# Mutating an antibody Fv against a DUF4936 domain-containing protein

The target is a DUF4936 domain-containing protein from unclassified Burkholderiales.

Target sequence: MFIYFRLTGSRATEALQRLGAMQADLRARHPGLTARLLARTDSQDSTEPTWMEVYEHAHGLSEAFLADLRAAVQALPAGLIGPRHTESFAEFRLPTGHAT

Starting Fv, numbered sequentially along each chain: VH: DVKLQESGGGLVQPGGSLKLSCAASGFTVSDNLMSWVRQTPEKRLEWVAYILPDTDITYYPDTVKGRFTISRDNAKNTLYLQMNSLKEDTAMYYCARDNPSSPTILGMDVWGAGTTVTVSS VL: DIQMTQSPSSLSASLGGKVTITCKASQDINKNLAWYQHKPGKGPRLLIHYASTLVPGIPSRFSGSGSGRDYSFSISNLEPEDIATYYCLQSYDLYTFGGGTKLEIK

This is the structural model for those sequences.
């Protein structure tokens, strides 16, 4: 599950800390969860950057996890991040090394 | 033990350049938000740059933007401040570890002892 | 840019007494405020973060409070080692330090 949003770039330190703490708590409560936070590097607008949350689990994302994620996001300070856009993807089984 | 040590300060002419180094031990620089802060001769503290963890995303106040560049060398576990076009920049320069996540602290929790930069003709 | 107005610029107090220092922000900073102690020859020391949260290992005689634009920092039971300059720092939108308060003890 991929979730992207924009934020005011000069507020990055609070955003990084609160989203990092949120993901650490989610990982502790949901064993086997992969949770990552990414910054888009090919944007020319450093004043309103795009960040992305990535959530994956080998057995799929549970309803319990989705409920916890919604609650955690609602607990963030109002206006810290912009509207979140959620996109779900299926993974292709491609070779991971130098295939010949 | 977590420790920071600045070096590279000295006397420089107006319009000149200087590169400060900050060697870290006891933690990984690239895993942390890192900052440079200076103390002016008037005893004011001024933030001059920070760099986000894991990325090359940097921020500066208008007073140094375009003249100063914060960077790091992950292999040397060292933070840098490249200072160009020096003018009213005489100060004691400190590096700091910023916003550690365990425990969660919203501030600069580890500081070096500083290095002095003097800009004079 | 967020401006931070710190008051007073200097302060003199007696051992065992209490002092209060204030910082006012030019806009709401939602408790994104820290207090630092600075002694000559050393780097600053973080005392309080998020307006009122004491850093582990800092004595409880240091305290902070406030919200919105108005923040306060207090030291009770003043000790000789409290002689220092104290600074607030807003971290809501980039970083801005207050002008500092030099504390002397007579």
């Amino acid at each position: 599950m991929f979730i992207y949003f924009r934020l005011t770039g000069s507020r990055a330190t609070e955003a990084l800390q609160r989203l990092g703490a949120m993901q650490a708590d989610l990982r502790a409560r949901h064993p086997g969860l992969t949770a990552r936070l990414l910054a888009r590097t090919d944007s020319q607008d450093s004043t309103e950057p795009t960040w992305m949350e990535v959530y994956e689990h080998a057995h799929g994302l549970s309803e319990a996890f989705l409920a916890d994620l919604r609650a955690a996001v609602q607990a963030l300070p109002a206006g810290l991040i912009g509207p979140r856009h959620t996109e779900s993807f299926a993974e292709f089984r491609l070779p991971t090394g130098h295939a010949t | 033990d977590v420790k920071l040590q600045e070096s590279g300060g000295g006397l420089v002419q107006p319009g000149g350049s200087l590169k400060l180094s900050c060697a870290a031990s006891g933690f990984t620089v690239s895993d942390n938000l890192m900052s440079w802060v200076r103390q002016t001769p008037e005893k004011r503290l001024e933030w001059v740059a920070y760099i986000l963890p894991d990325t090359d995303i940097t921020y500066y106040p208008d007073t140094v933007k375009g003249r100063f560049t914060i960077s790091r060398d992950n292999a040397k576990n060292t933070l840098y401040l490249q200072m160009n076009s020096l003018k009213e920049d005489t100060a004691m320069y400190y590096c700091a570890r910023d916003n550690p996540s365990s425990p969660t602290i919203l501030g600069m929790d580890v500081w070096g002892a500083g290095t002095t930069v003097t800009v004079s003709s | 840019d967020i401006q931070m107005t710190q008051s007073p610029s200097s302060l003199s107090a007696s051992l065992g007494g209490k002092v209060t220092i204030t910082c006012k922000a030019s806009q709401d900073i939602n408790k994104n405020l820290a207090w630092y102690q600075h002694k000559p020859g050393k780097g600053p020391r973080l005392l309080i973060h998020y307006a009122s949260t004491l850093v582990p290992g800092i004595p409880s005689r240091f305290s902070g409070s406030g919200s919105g634009r108005d923040y306060s920092f207090s030291i009770s039971n003043l000790e000789p080692e409290d002689i220092a300059t104290y600074y607030c720092l807003q971290s809501y939108d980039l970083y801005t330090f207050g002008g500092g308060t030099k504390l002397e003890i007579k």

Nothing here is measured in a laboratory: structures and outcomes alike are computed predictions.

## VH Tyr50His + VL Tyr92Val

This pair is computed to be strongly unfavorable relative to the starting Fv, which remains the working design. Originally, VH Tyr50 in CDR-H2 rests against target Thr13, while VL Tyr92 in CDR-L3 lies against target Arg11 and hydrogen-bonds to it through its backbone. The candidate cannot be placed reliably on the target. Both replacements are smaller and may leave gaps, but their effects cannot be separated.

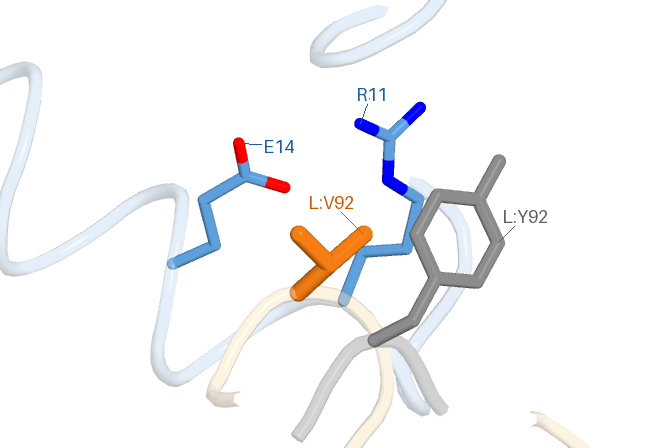
VL Tyr92Val near target Arg11 and Glu14, with the old side chain gray, the new one orange and target residues blue. Here and below, any dashes link polar atoms that lie close in one sampled model; the text goes by what most predictions agree on, which may be fewer bonds.

## VH Ser101His + VL Asn30Phe

Together, these mutations are computed to be strongly unfavorable. In the working design, VH Ser101 in CDR-H3 has no consistent target contact, and VL Asn30 in CDR-L1 only grazes target Pro77. With rings at both sites, the binding geometry becomes uncertain, suggesting that a lightly used position need not have room to spare.

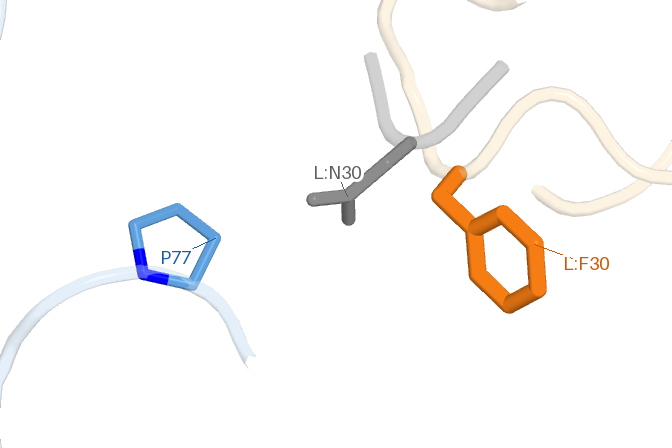
VL Asn30Phe near target Pro77, with the candidate overlaid on the working design's pose.

## VH Leu33Tyr + VH Tyr50Phe

The computed effect of this combination is strongly unfavorable. VH Leu33 in CDR-H1 and VH Tyr50 both sit against target Thr13 beforehand, and no dependable complex emerges afterward. The added ring could crowd the threonine, or the deleted hydroxyl could matter.

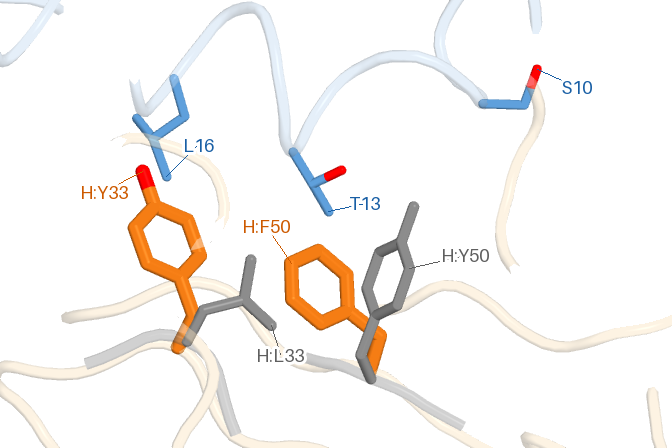
VH Leu33Tyr + VH Tyr50Phe overlaid on the working design's pose, with target Ser10, Thr13 and Leu16.

## VH Ser101Asp

Aspartate at VH 101 is computed to be unfavorable. Neither it nor the serine keeps a stable target contact, yet VH Tyr59 in CDR-H2 loses its packing against target Ala12. The new charge may act indirectly, but the contacts do not show how.

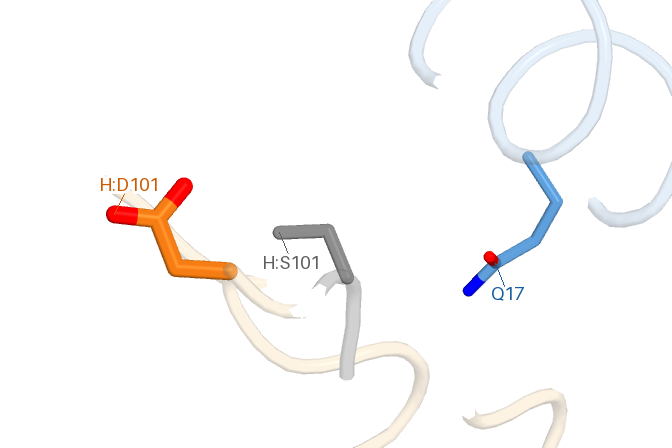
VH Ser101Asp with target Gln17.

## VL Asn32Ser + VL Asp93Thr

This candidate is computed to be strongly unfavorable. In the working design, VL Asn32 in CDR-L1 hydrogen-bonds to target Glu14, and VL Asp93 in CDR-L3 to target Ser10. Serine and threonine can also form hydrogen bonds, but may be too short to reach these partners. The candidate's placement is too uncertain to check this.

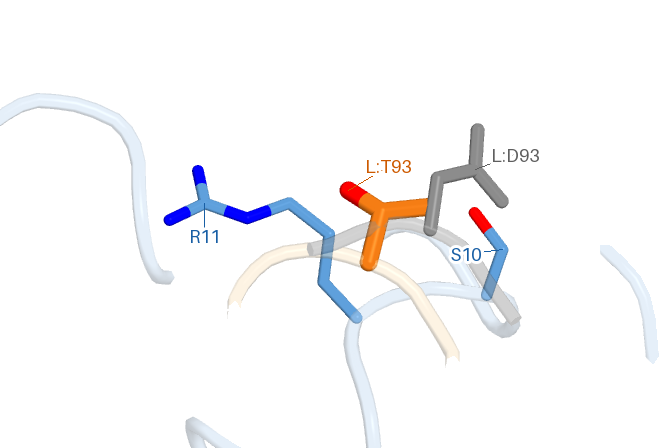
VL Asp93Thr with target Ser10 and Arg11.

## VH Tyr50Thr + VL Leu94His

These mutations are jointly computed to be strongly unfavorable. VL Leu94 in CDR-L3 originally nestles against target Ser10, their backbones sharing a hydrogen bond, while VH Tyr50 meets target Thr13. The candidate finds no convincing orientation, perhaps because threonine cannot fill the tyrosine's space or because histidine is too polar to replace leucine.

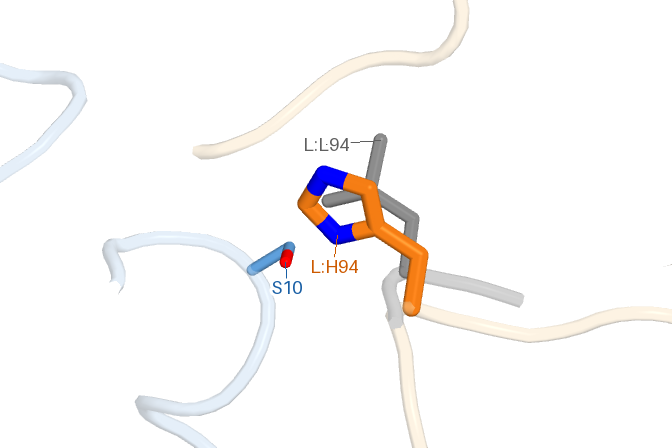
VL Leu94His with target Ser10.

## VL Asn32Lys + VL Tyr92Trp

The computed result for this pair is strongly unfavorable. Lysine could in principle turn the asparagine's hydrogen bond with target Glu14 into a salt bridge, and tryptophan could offer target Arg11 a broader ring than tyrosine does. No trustworthy complex supports either idea, and one or both side chains may simply be too large.

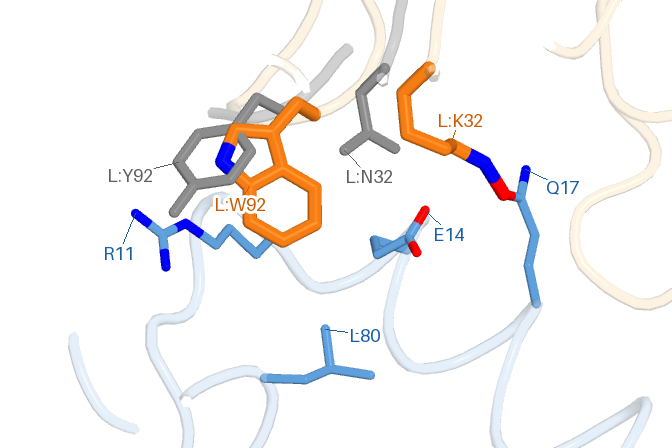
VL Asn32Lys + VL Tyr92Trp with target Arg11, Glu14, Gln17 and Leu80.

## VH Ile57Val

Shortening this CDR-H2 residue to valine is computed to be strongly unfavorable. The isoleucine merely brushes target Ala39, yet removing one carbon leaves the Fv without a reliable placement. The contacts do not explain so large an effect.

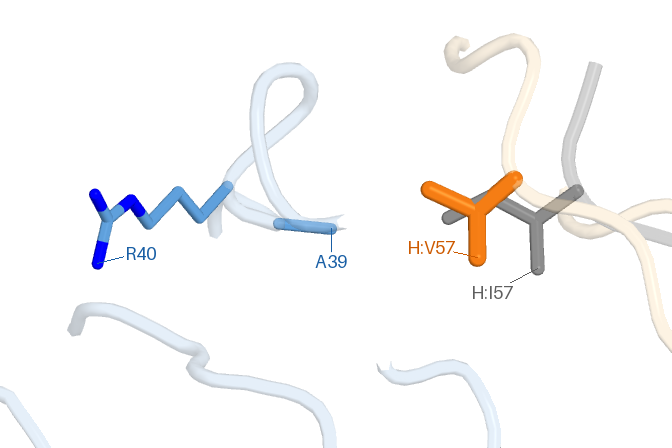
VH Ile57Val with target Ala39 and Arg40.

## VH Leu33Tyr + VH Asn99Asp

In combination, these mutations are computed to be strongly unfavorable. Beforehand, VH Leu33 touches target Thr13 and VH Asn99 in CDR-H3 has no regular target partner; afterward, the complex is poorly defined. Both candidates containing VH Leu33Tyr fare badly, which is consistent with crowding near Thr13, although neither isolates that mutation.

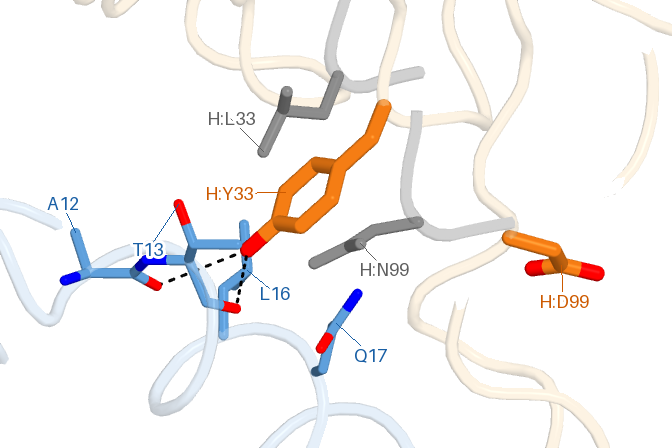
VH Leu33Tyr + VH Asn99Asp with target Ala12, Thr13, Leu16 and Gln17.

## VL Leu94Phe

Phenylalanine at VL 94 is computed to be favorable and enters the working design. Like leucine, it lies against target Ser10 and keeps the hydrogen bond between their backbones. The gain comes even though VH Tyr59 loses its hydrogen bond to the backbone of target Gly9 and its packing with target Ala12.

No new contact accounts for the improvement, but a broad nonpolar ring may cover Ser10 better. The more polar histidine tried earlier fits this reading, though it came with another mutation.

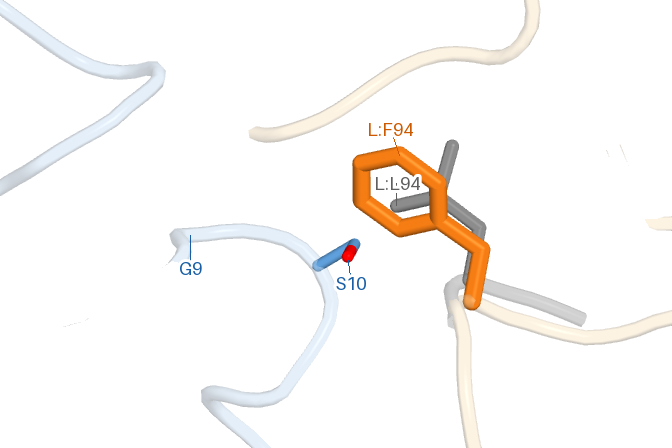
VL Leu94Phe with target Gly9 and Ser10.

## VH Thr104Leu + VH Leu106Tyr

Added to VL Leu94Phe, this CDR-H3 pair is computed to be favorable, and both mutations are carried forward. Where VH Thr104 only skimmed target Gln17, leucine packs against Gln17 and Ala21. At VH 106, tyrosine preserves the contact with target Gln17 and extends to Arg18. Nearby, VH Asn99 now rests against Gln17 and the backbone of VH Pro100 hydrogen-bonds to it, while VL Tyr95 loses its packing with target Thr13.

Target Gln17 and Ala21 lie about one helical turn apart, so a leucine can span them, and an aromatic ring suits the long arginine side chain. The pair probably seats the loop more fully on the helix, though neither mutation can be credited alone.

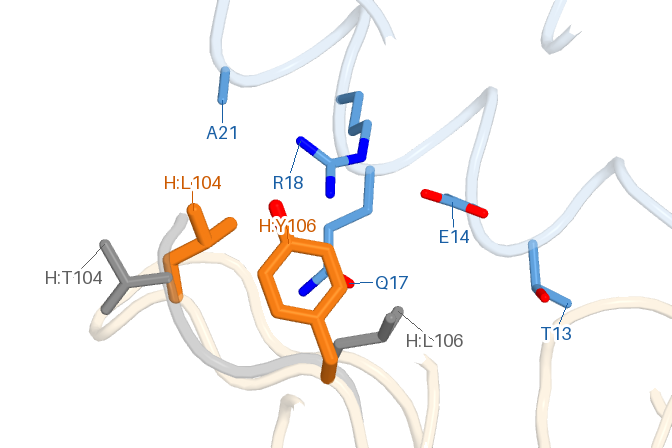
VH Thr104Leu + VH Leu106Tyr with target Thr13, Glu14, Gln17, Arg18 and Ala21.

## VH Asn99His

Against the updated working design, histidine at VH 99 is computed to be unfavorable. It retains the asparagine's packing and backbone hydrogen bond with target Gln17 but loses the side-chain hydrogen bond. The ring presumably cannot position its polar atoms as the amide does, and asparagine stays.

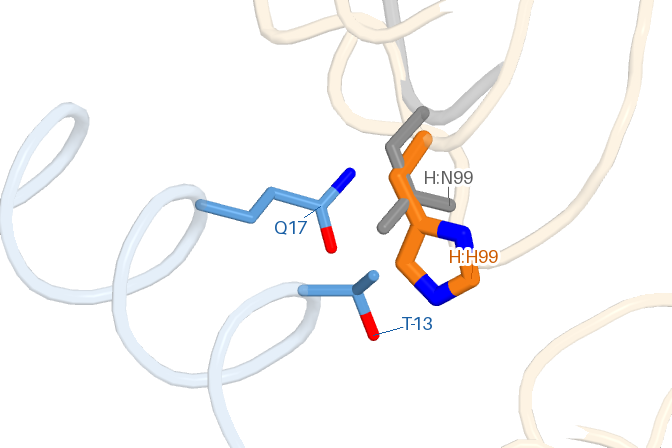
VH Asn99His with target Thr13 and Gln17.

## VH Tyr106Arg

Replacing this tyrosine with arginine is computed to be unfavorable. Contact with target Gln17 survives, but packing against target Arg18 gives way to a close approach of positive charges. VH Pro100 also loses its backbone hydrogen bond to Gln17, and VH Leu104 its packing with target Ala21. Repulsion plausibly loosens the loop's fit along the helix.

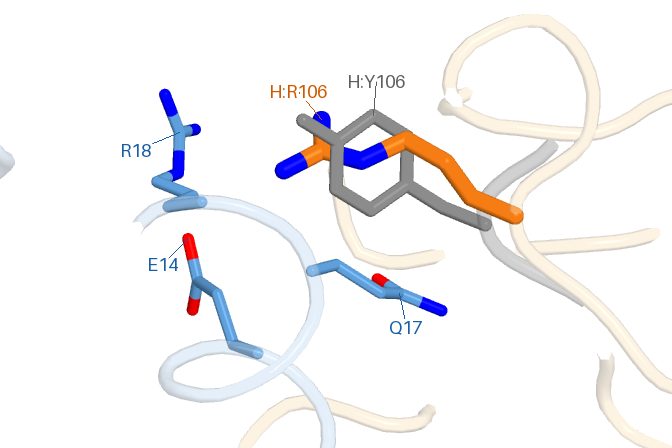
VH Tyr106Arg with target Glu14, Gln17 and Arg18.

## VH Tyr50Asp

On its own, this mutation is computed to be strongly unfavorable. The ring that rested against target Thr13 becomes a short carboxylate, and the Fv no longer docks convincingly. Lost packing or the cost of burying a charge could be responsible. Histidine, phenylalanine and threonine here also appear in strongly unfavorable candidates, but only aspartate is tested alone.

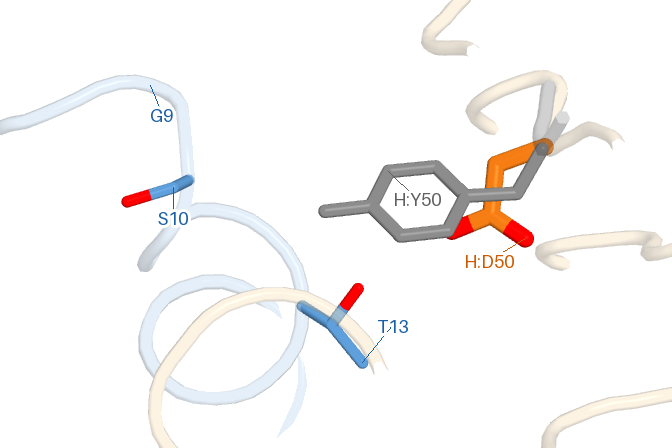
VH Tyr50Asp with target Gly9, Ser10 and Thr13.

## VH Tyr59Gln + VH Tyr106Phe

This double mutation is computed to be unfavorable and is not kept. In the current working design, VH Tyr59 lies against target Gly9 and Ala12; glutamine instead hydrogen-bonds to the backbone of target Ser46. Phenylalanine at VH 106 maintains the packing with target Gln17 and Arg18. Elsewhere, VH Asn99 gains a hydrogen bond to the backbone of target Thr13, while VL Tyr50 in CDR-L2 loses its bond to Arg18. The new polar contacts apparently do not repay the losses, but either mutation could be the cause.

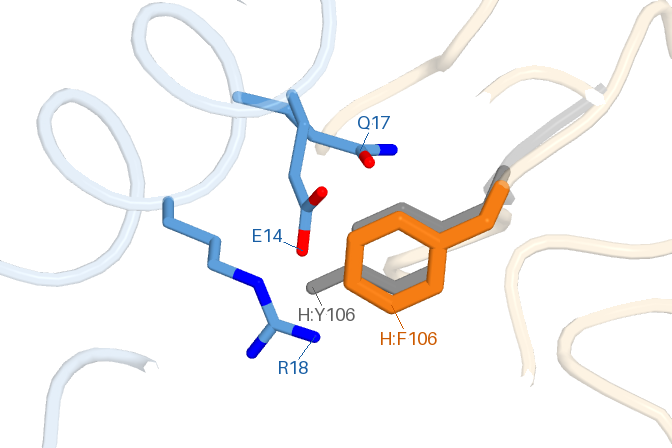
VH Tyr106Phe with target Glu14, Gln17 and Arg18.

## VH Thr104Leu + VH Leu106Tyr + VL Leu94Phe

The best design overall carries these three mutations. It is computed to be far more favorable than the starting Fv, and its interface is predicted with confidence.

Final sequence: VH: DVKLQESGGGLVQPGGSLKLSCAASGFTVSDNLMSWVRQTPEKRLEWVAYILPDTDITYYPDTVKGRFTISRDNAKNTLYLQMNSLKEDTAMYYCARDNPSSPLIYGMDVWGAGTTVTVSS VL: DIQMTQSPSSLSASLGGKVTITCKASQDINKNLAWYQHKPGKGPRLLIHYASTLVPGIPSRFSGSGSGRDYSFSISNLEPEDIATYYCLQSYDFYTFGGGTKLEIK

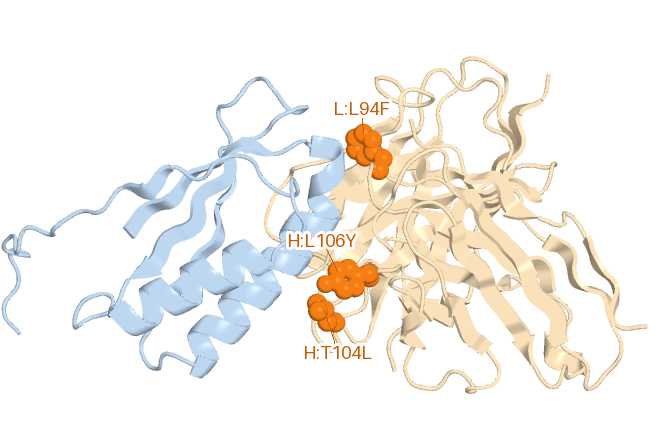
The final complex, with the target pale blue, the Fv pale orange and side chains that differ from the start as orange spheres.

## What the target asks of a binder

The predictions favor a CDR-H3 that covers the target helix at Gln17, Arg18 and Ala21, with leucine at VH 104 and tyrosine at VH 106. Gln17 is the focus of hydrogen bonding, engaging the amide of VH Asn99 and the backbones of VH Asn99, Pro100 and Ile105.

Toward the start of that helix, they favor nonpolar and aromatic side chains: VL Phe94 at target Ser10, VL Tyr92 at Arg11, VH Tyr59 at Gly9 and Ala12, VH Leu33 and Tyr50 at Thr13, and VH Pro53 at Leu16. The preferred design also keeps hydrogen bonds from VL Asn32, Tyr50 and Asp93 to target Glu14, Arg18 and Ser10, respectively. Most of these positions are not tested individually.

The predictions argue against a positive charge at VH 106, aspartate at VH 50 or 101, histidine at VH 99 and valine at VH 57. Less directly, the paired mutations caution against enlarging VH Leu33 or resizing VL Asn32 and VL Tyr92.